The target is a DUF7666 domain-containing protein. Its site combines several strands, nearby loops and a helix, with hydrophobic side chains set among charged ones.

Target sequence: MGVYGYKGFDTNLRCRNMQFEVGKTYETEGDPKTAKNGMHFCMEPFGVLQYYPKNQGNRYCIVEALGLLSTDDRLDTRASTNRLRIVKEITEDELFVIQKKYRDELDKKIRRGIDEFQTTTRK

Starting antibody Fv: VH: QVQLVQSGAEVKKPGASVKVSCKASGYTDTYDIIHWVRQAPGQGLEWVGWIIINPDVTFYAQKFRGRVTMTRDTSISTAYMELSRLRSDDTAVYYCAREPTYSSDEYFEYWGRGTLVTVSS VL: QAVLTQPPSVSGAPGQRVTISCTGSSSNIGGGNSFHWYQQLPGTAPKLLIYGNNKRPSGVPDRFSGSKSGTSASLAITGLQAEDEADYYCQSYDRSLSTHVFGGGTQLTVL

Co-folded model of the target and the binder:
């Protein structure tokens, strides 16, 4: 099982002069390094808008990182991988709705972690 | 050959919940995108939402948000749709349908036979 | 009123040509979204007939064809056969509703 996230593309489903197709898996040579090499994606849906803004004909997909994974210490969820599958294209509207679910689920996980820490600390 | 096998008919009272299953077989791809579409008796088709079996990502039509939950069990290649707080106008045949994994277009390539859900007092 | 408008019924004699229209808006067909067509025989699940406006899946005869113009789509059936008697639905994504929409359906009768 790989790590899932989101990736933006231009109107032709290209990113950094590489052509992508839904349902296909792509590989690059070498170890991935975020912002330097590999195929980039974001774990948070809205992270892609930093690179592929809304209302410009950009396209968005759910992706799966199947290879080595590189993250940086930035405050965003951007990552790079050397093996990436294009899972499903989603619309801009779908991206916005999925973002809300992402935030709600993240809030639940954070709340559960706080509760578990407080319980463990008192015991 | 691709097959989507759905659970059997259900009879429910208003206010209850129903959970319909859709088991996929006949292909080796582990990555399924399953849509749910319903058809009230004598009526047309109404889209409910989709789930990706892996990863667990869902998107629901506005009308059903708050009442529908789509889940999956990847170990048995099965998607589920649960509809809560049932009303008489939820009486319909509920179909699962598979979106192609090789296309950006969202169309329904394969359909299950449907599950009749009847809501009556 | 349905977001995608189809005539409630059409009819034709065996061997003739019939067309089924599907009229949408700028929020679906007019916005560059593809149209798809489904055939539903009585008592059965829908079956994909046309996808991506004009493409036929394997096993669908070439006497079925689709086309799109502006905010409207058309399904044409030539060489009409008794087996074509069914309900036909068009489908597209609607950006304003953030949902997939179907036409109200067209009942085809073969005389």
């Amino acid at each position: 099982m790989g790590v899932y996230g989101y990736k933006g593309f231009d109107t032709n489903l290209r990113c950094r002069n590489m052509q992508f197709e839904v349902g296909k898996t792509y590989e690059t040579e070498g170890d991935p390094k975020t912002a330097k090499n590999g195929m980039h994606f974001c774990m948070e849906p809205f992270g892609v808008l930093q690179y592929y803004p809304k209302n410009q004909g950009n396209r968005y997909c759910i992706v799966e990182a199947l290879g080595l994974l590189s993250t940086d210490d930035r405050l965003d969820t951007r990552a790079s991988t050397n093996r990436l599958r294009i899972v499903k294209e989603i619309t801009e509207d779908e991206l916005f709705v999925i973002q809300k679910k992402y935030r709600d689920e993240l809030d639940k996980k954070i709340r559960r972690g706080i509760d578990e820490f407080q319980t463990t600390t008192r015991k | 050959q691709v097959q989507l096998v759905q659970s059997g008919a259900e009879v429910k009272k208003p206010g209850a919940s129903v959970k319909v299953s859709c088991k996929a077989s006949g292909y080796t791809d582990t990555y399924d995108i399953i849509h749910w579409v319903r058809q009230a008796p004598g009526q047309g088709l109404e889209w409910v939402g989709w789930i990706i079996i892996n990863p667990d990502v869902t998107f629901y039509a506005q009308k059903f948000r708050g009442r529908v939950t789509m889940t999956r069990d990847t170990s048995i290649s099965t998607a589920y749709m649960e509809l809560s707080r049932l009303r008489s106008d939820d009486t319909a045949v509920y179909y699962c349908a598979r979106e192609p994994t090789y296309s950006s277009d969202e169309y329904f390539e394969y359909w299950g036979r449907g599950t009749l859900v009847t809501v009556s007092s | 009123q349905a977001v995608l408008t189809q005539p409630p019924s059409v009819s034709g004699a065996p061997g003739q040509r019939v067309t089924i229209s599907c009229t949408g808006s700028s929020s679906n067909i007019g916005g560059g979204n593809s149209f798809h067509w489904y055939q539903q025989l009585p008592g059965t699940a829908p079956k994909l007939l046309i996808y991506g406006n004009n493409k036929r899946p394997s096993g669908v005869p070439d006497r079925f064809s689709g086309s799109k113009s502006g905010t409207s789509a058309s399904l044409a059936i030539t060489g009409l056969q008794a087996e074509d008697e069914a309900d036909y639905y068009c489908q597209s994504y609607d950006r304003s509703l953030s949902t997939h929409v179907f036409g109200g359906g067209t009942q085809l009768t073969v005389l």

None of these binders has been made or assayed: structures and binding outcomes alike are predictions. Binder residues carry HC or LC for the heavy or light chain and are numbered sequentially along each; unprefixed residues are the target's.

At the start, K88 lies against HC I33, HC W50 and HC I52 and forms salt bridges with HC E99 and HC E106. HC Y31 meets the strands, while HC W50, HC V57 and HC F59 cover the helix.

Round 1 makes HC E106->N in CDR-H3, and the variant is predicted to bind less strongly than the start. The glutamate pairs with K88, though it sits near the like-charged E94. Asparagine only grazes K88, and HC S104 loses its hydrogen bond to E89 while gaining contact with V22. These losses may outweigh any relief from repulsion.

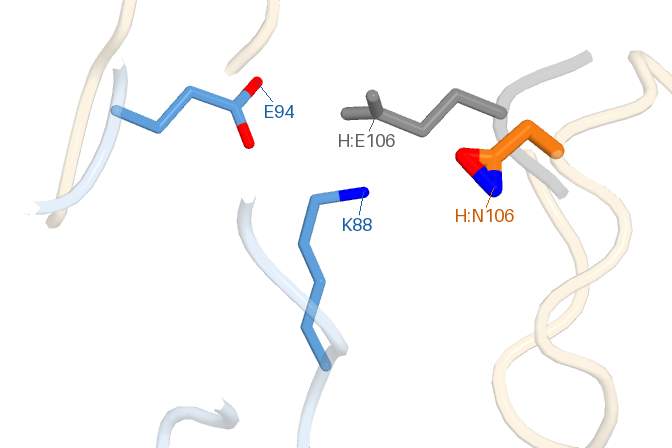
HC E106->N beside K88 and E94, with the old side chain gray, the new one orange and target residues blue. Here and below, any dashes link polar atoms that lie close in one sampled model; the text goes by what most predictions agree on, which may be fewer bonds.

Round 2 combines HC N54->M in CDR-H2 with HC S103->F in CDR-H3, and predicted engagement fades sharply. The asparagine hydrogen-bonds to Y4, and the serine brushes V22. Both replacements are larger and nonpolar, but the variant cannot be placed reliably, and their effects cannot be separated.

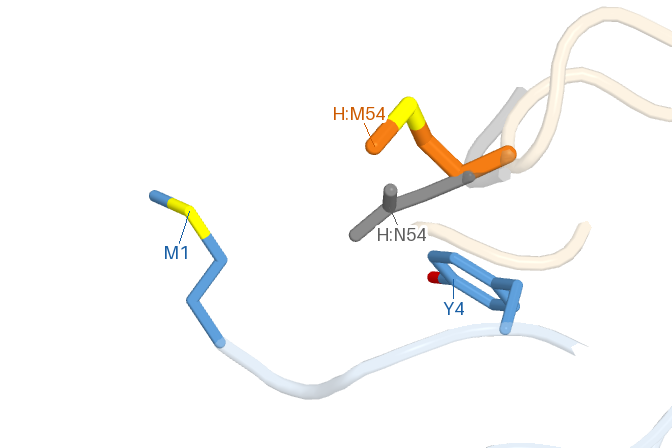
HC N54->M with M1 and Y4.

With HC P55->W in CDR-H2 and HC S103->W in round 3, the modelled hold on the target loosens greatly. Proline rests against Y4 and restricts the loop's backbone. The tryptophans may be too bulky, though no dependable structure emerges to show where they sit.

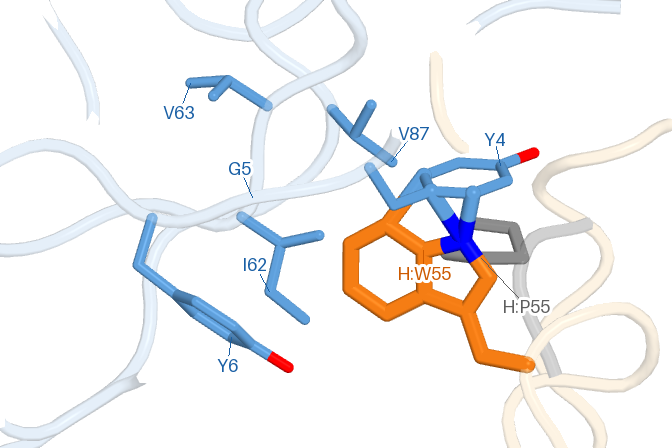
HC P55->W among Y4, Y6, I62 and V87.

Round 4 sets LC Y93->S and LC R95->G, both in CDR-L3, against the start: the variant is computed to bind far more weakly. The tyrosine lies against T91 and hydrogen-bonds to it, while the arginine hardly reaches D93. The new binding geometry is uncertain; lost aromatic packing or a more flexible loop could be responsible.

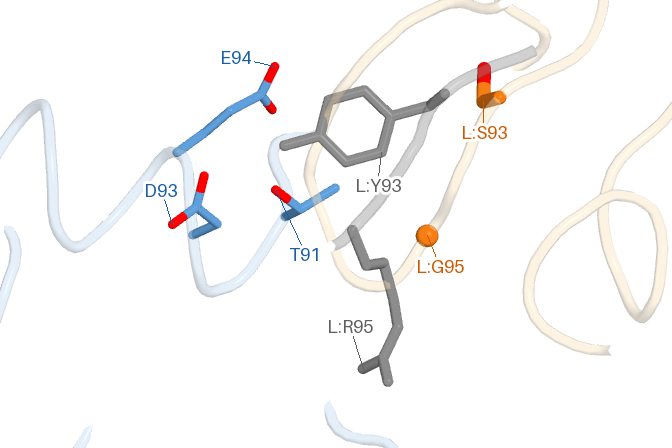
LC Y93->S and LC R95->G with T91, D93 and E94.

Round 5 pairs HC I52->L in CDR-H2 with HC S103->T, and the variant is expected to bind more strongly. Where isoleucine leans on K88, leucine meets I62 and V87, plausibly a better match for a hydrophobic side chain. Threonine skims V22 as serine does, and HC N54 eases off Y4. The contacts point to leucine, but neither mutation is isolated. Both enter the working design.

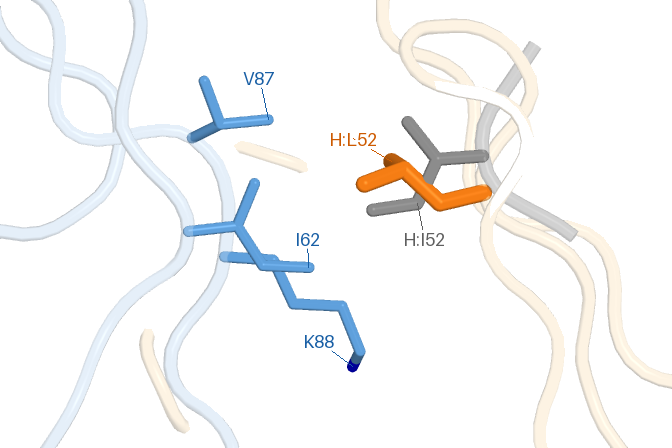
HC I52->L with I62, V87 and K88.

Round 6 brings HC Y102->S and HC E106->Q to CDR-H3, and predicted engagement remains about steady. HC 102 stays peripheral, glutamine gives up the K88 salt bridge, and HC T58 loses a backbone hydrogen bond to K101. Either glutamine is better tolerated than asparagine, or the serine offsets its cost. Neither mutation is kept.

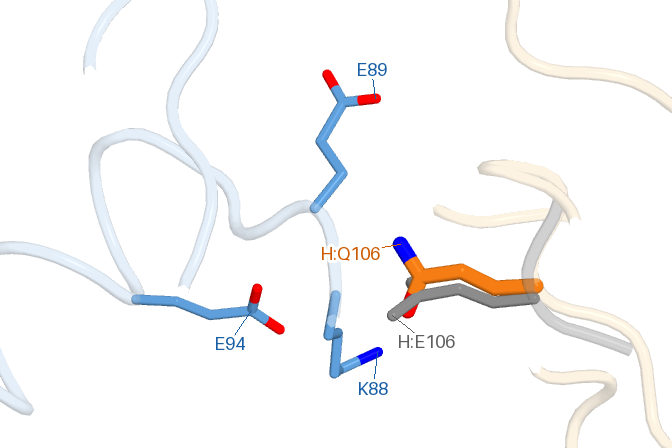
HC E106->Q with K88, E89 and E94.

With HC Y31->K in CDR-H1 in round 7, the computed hold loosens. Tyrosine lies across E64 and R85 and hydrogen-bonds to E64. Lysine retains only the R85 contact, bringing positive charges together, so lost packing and repulsion probably both contribute.

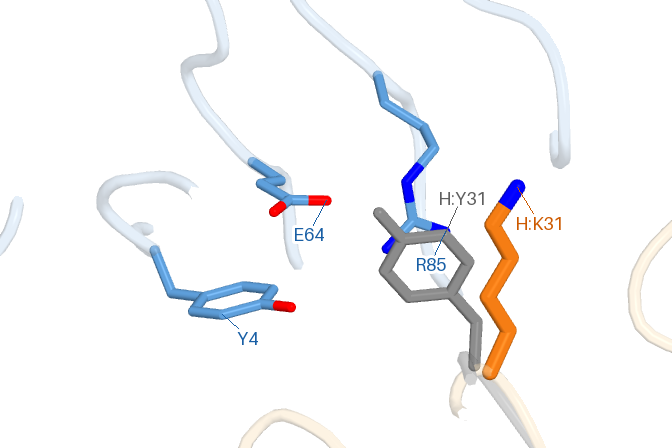
HC Y31->K with Y4, E64 and R85.

Round 8 compares HC P55->L with the working design: the variant is predicted to bind much more weakly. Proline now nestles against both Y4 and I62, whereas the leucine variant has no trustworthy placement. As with tryptophan, the result suggests that this loop depends on proline's compact shape or backbone constraint.

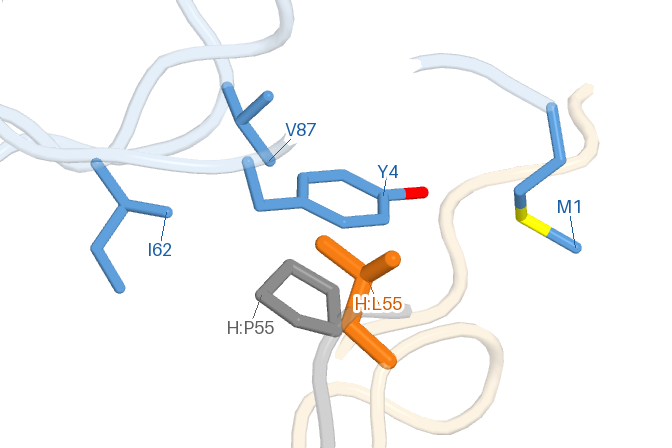
HC P55->L laid onto the earlier design's pose, with M1, Y4, I62 and V87.

Round 9 makes HC T103->Y, and the variant is expected to bind far less strongly. Both side chains merely brush V22, so the contacts do not explain the drop. It does echo the paired phenylalanine and tryptophan mutations, suggesting that aromatic bulk suits this position poorly.

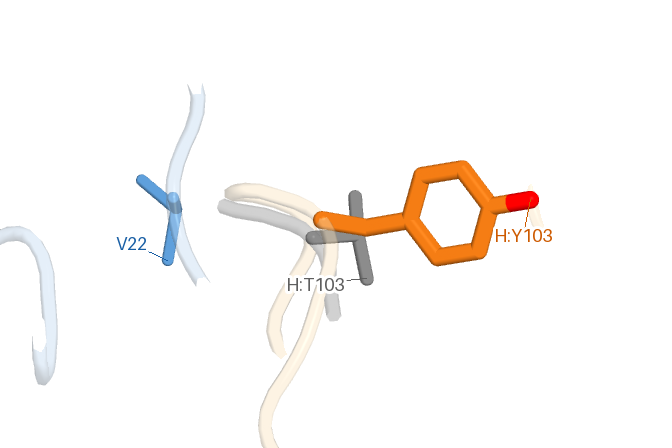
HC T103->Y beside V22.

Round 10 joins HC Y31->Q to HC F59->H in CDR-H2, and modelled engagement falls away steeply. Glutamine loses tyrosine's packing and hydrogen bond, making only glancing contact with E64 and V87. Histidine preserves phenylalanine's contacts with E94 and V97. The visible loss is at HC 31, although a more polar ring against V97 may also cost something.

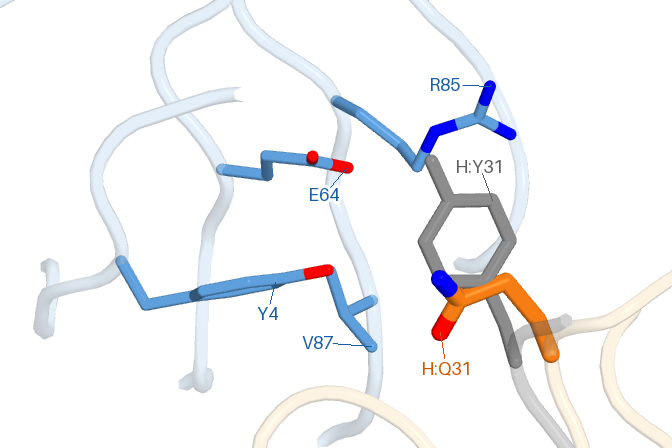
HC Y31->Q with Y4, E64, R85 and V87.

With HC Y102->D in round 11, the predicted hold tightens. Tyrosine and aspartate both sit at the fringe of V22 and G23, and no new contact accounts for the gain. A small charged residue may suit the loop's conformation or its exposure to solvent. The mutation joins the working design.

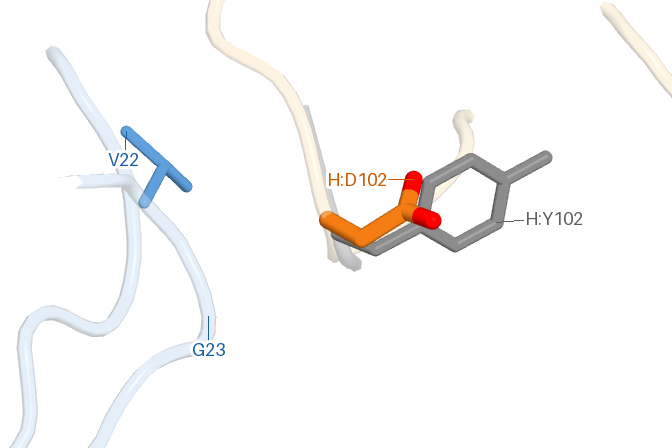
HC Y102->D beside V22 and G23.

Round 12 weighs HC N54->G plus LC Y93->F against this working design: the two are computed to bind about equally. Asparagine by now only grazes Y4 and V87, and glycine still skims Y4. Phenylalanine keeps the packing against T91, suggesting that the hydroxyl is dispensable. Elsewhere, HC Y31 loses its contacts with E64, and HC P55 its packing with I62. Neither mutation is carried forward.

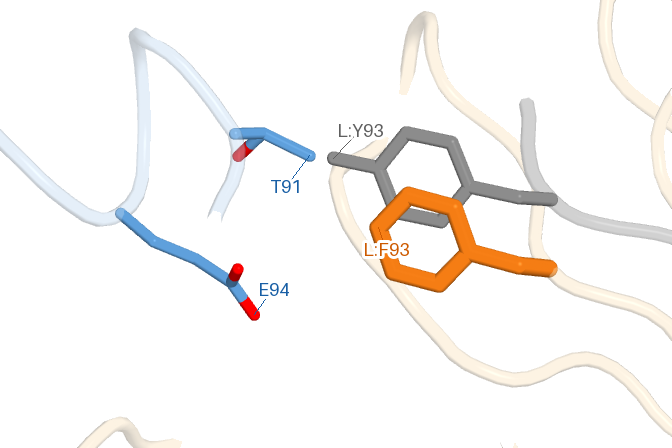
LC Y93->F with T91 and E94.

Round 13 combines HC Y31->G with HC S104->D in CDR-H3, and the variant is predicted to bind much less strongly. Glycine removes a ring that now spans Y4, E64, R85 and V87. Aspartate gains a salt bridge to R59, but replaces serine's hydrogen bond to E89 with a close approach of negative charges. Either mutation could drive the decline.

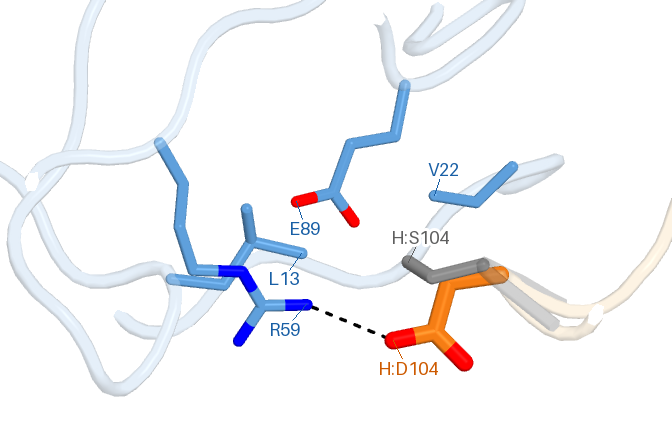
HC S104->D with L13, V22, R59 and E89.

Round 14 pairs HC Y31->K with LC Y93->F, and expected engagement fades. Lysine this time forms a salt bridge with E64, but remains near R85 and covers less surface than tyrosine. Phenylalanine stays against T91, which gains a hydrogen bond from LC S98. The resemblance to round 7 makes lysine the likelier cause.

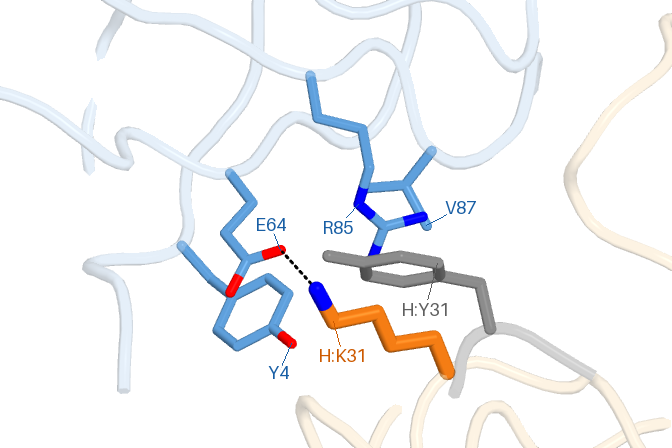
HC Y31->K with Y4, E64, R85 and V87.

With HC Y31->K and the CDR-H3 mutation HC E99->Q in round 15, the modelled hold is essentially unchanged. Lysine again pairs with E64 beside R85, and glutamine loses the K88 salt bridge. CDR-H2 contacts shift: HC D56 gains a salt bridge and a backbone hydrogen bond to K101, and HC N54 settles against Y4, while HC W50 loses packing with I90 and E94, and HC V57 with I62. The gains may offset the losses, but the working design stays as it is.

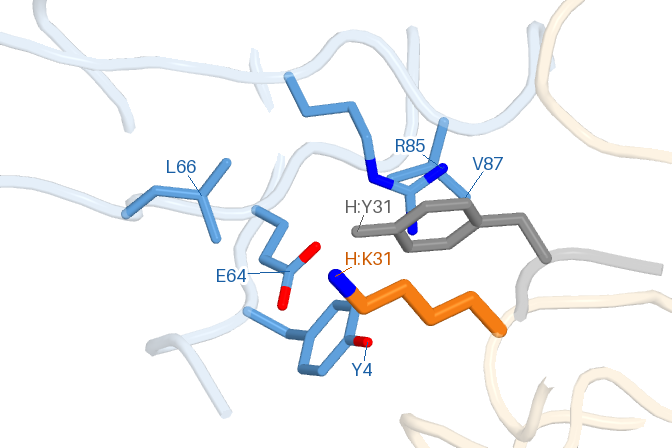
HC Y31->K with Y4, E64, L66, R85 and V87.

The best design overall carries HC I52->L, HC Y102->D and HC S103->T, and is predicted to bind far more strongly than the start.

Final sequence: VH: QVQLVQSGAEVKKPGASVKVSCKASGYTDTYDIIHWVRQAPGQGLEWVGWILINPDVTFYAQKFRGRVTMTRDTSISTAYMELSRLRSDDTAVYYCAREPTDTSDEYFEYWGRGTLVTVSS VL: QAVLTQPPSVSGAPGQRVTISCTGSSSNIGGGNSFHWYQQLPGTAPKLLIYGNNKRPSGVPDRFSGSKSGTSASLAITGLQAEDEADYYCQSYDRSLSTHVFGGGTQLTVL

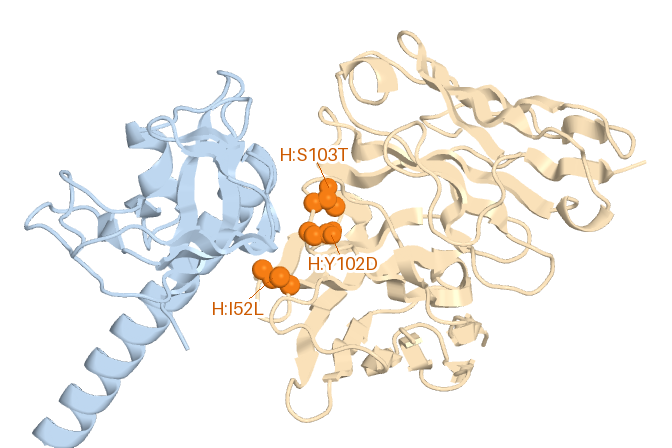
The final complex, with the target pale blue, the binder pale orange and side chains that differ from the start as orange spheres.

Against this target, the predictions favor close packing over the strands: tyrosine at HC 31 across Y4, E64, R85 and V87, proline at HC 55 against Y4 and I62, and probably leucine at HC 52 against I62 and V87. HC W50, HC V57 and HC F59 supply hydrophobic cover for the helix, though none is varied alone. An aromatic ring at LC 93 appears to suit T91.

Among polar contacts, the favored design keeps HC E99 and HC E106 around K88, although each can become glutamine in a particular pairing at little predicted cost. It also keeps serine at HC 104 for E89, with aspartate at HC 102 and a small side chain at HC 103 on the rim. The predictions argue against aromatic bulk at HC 103, larger residues at HC 55, asparagine at HC 106 and, in most combinations, giving up the ring at HC 31.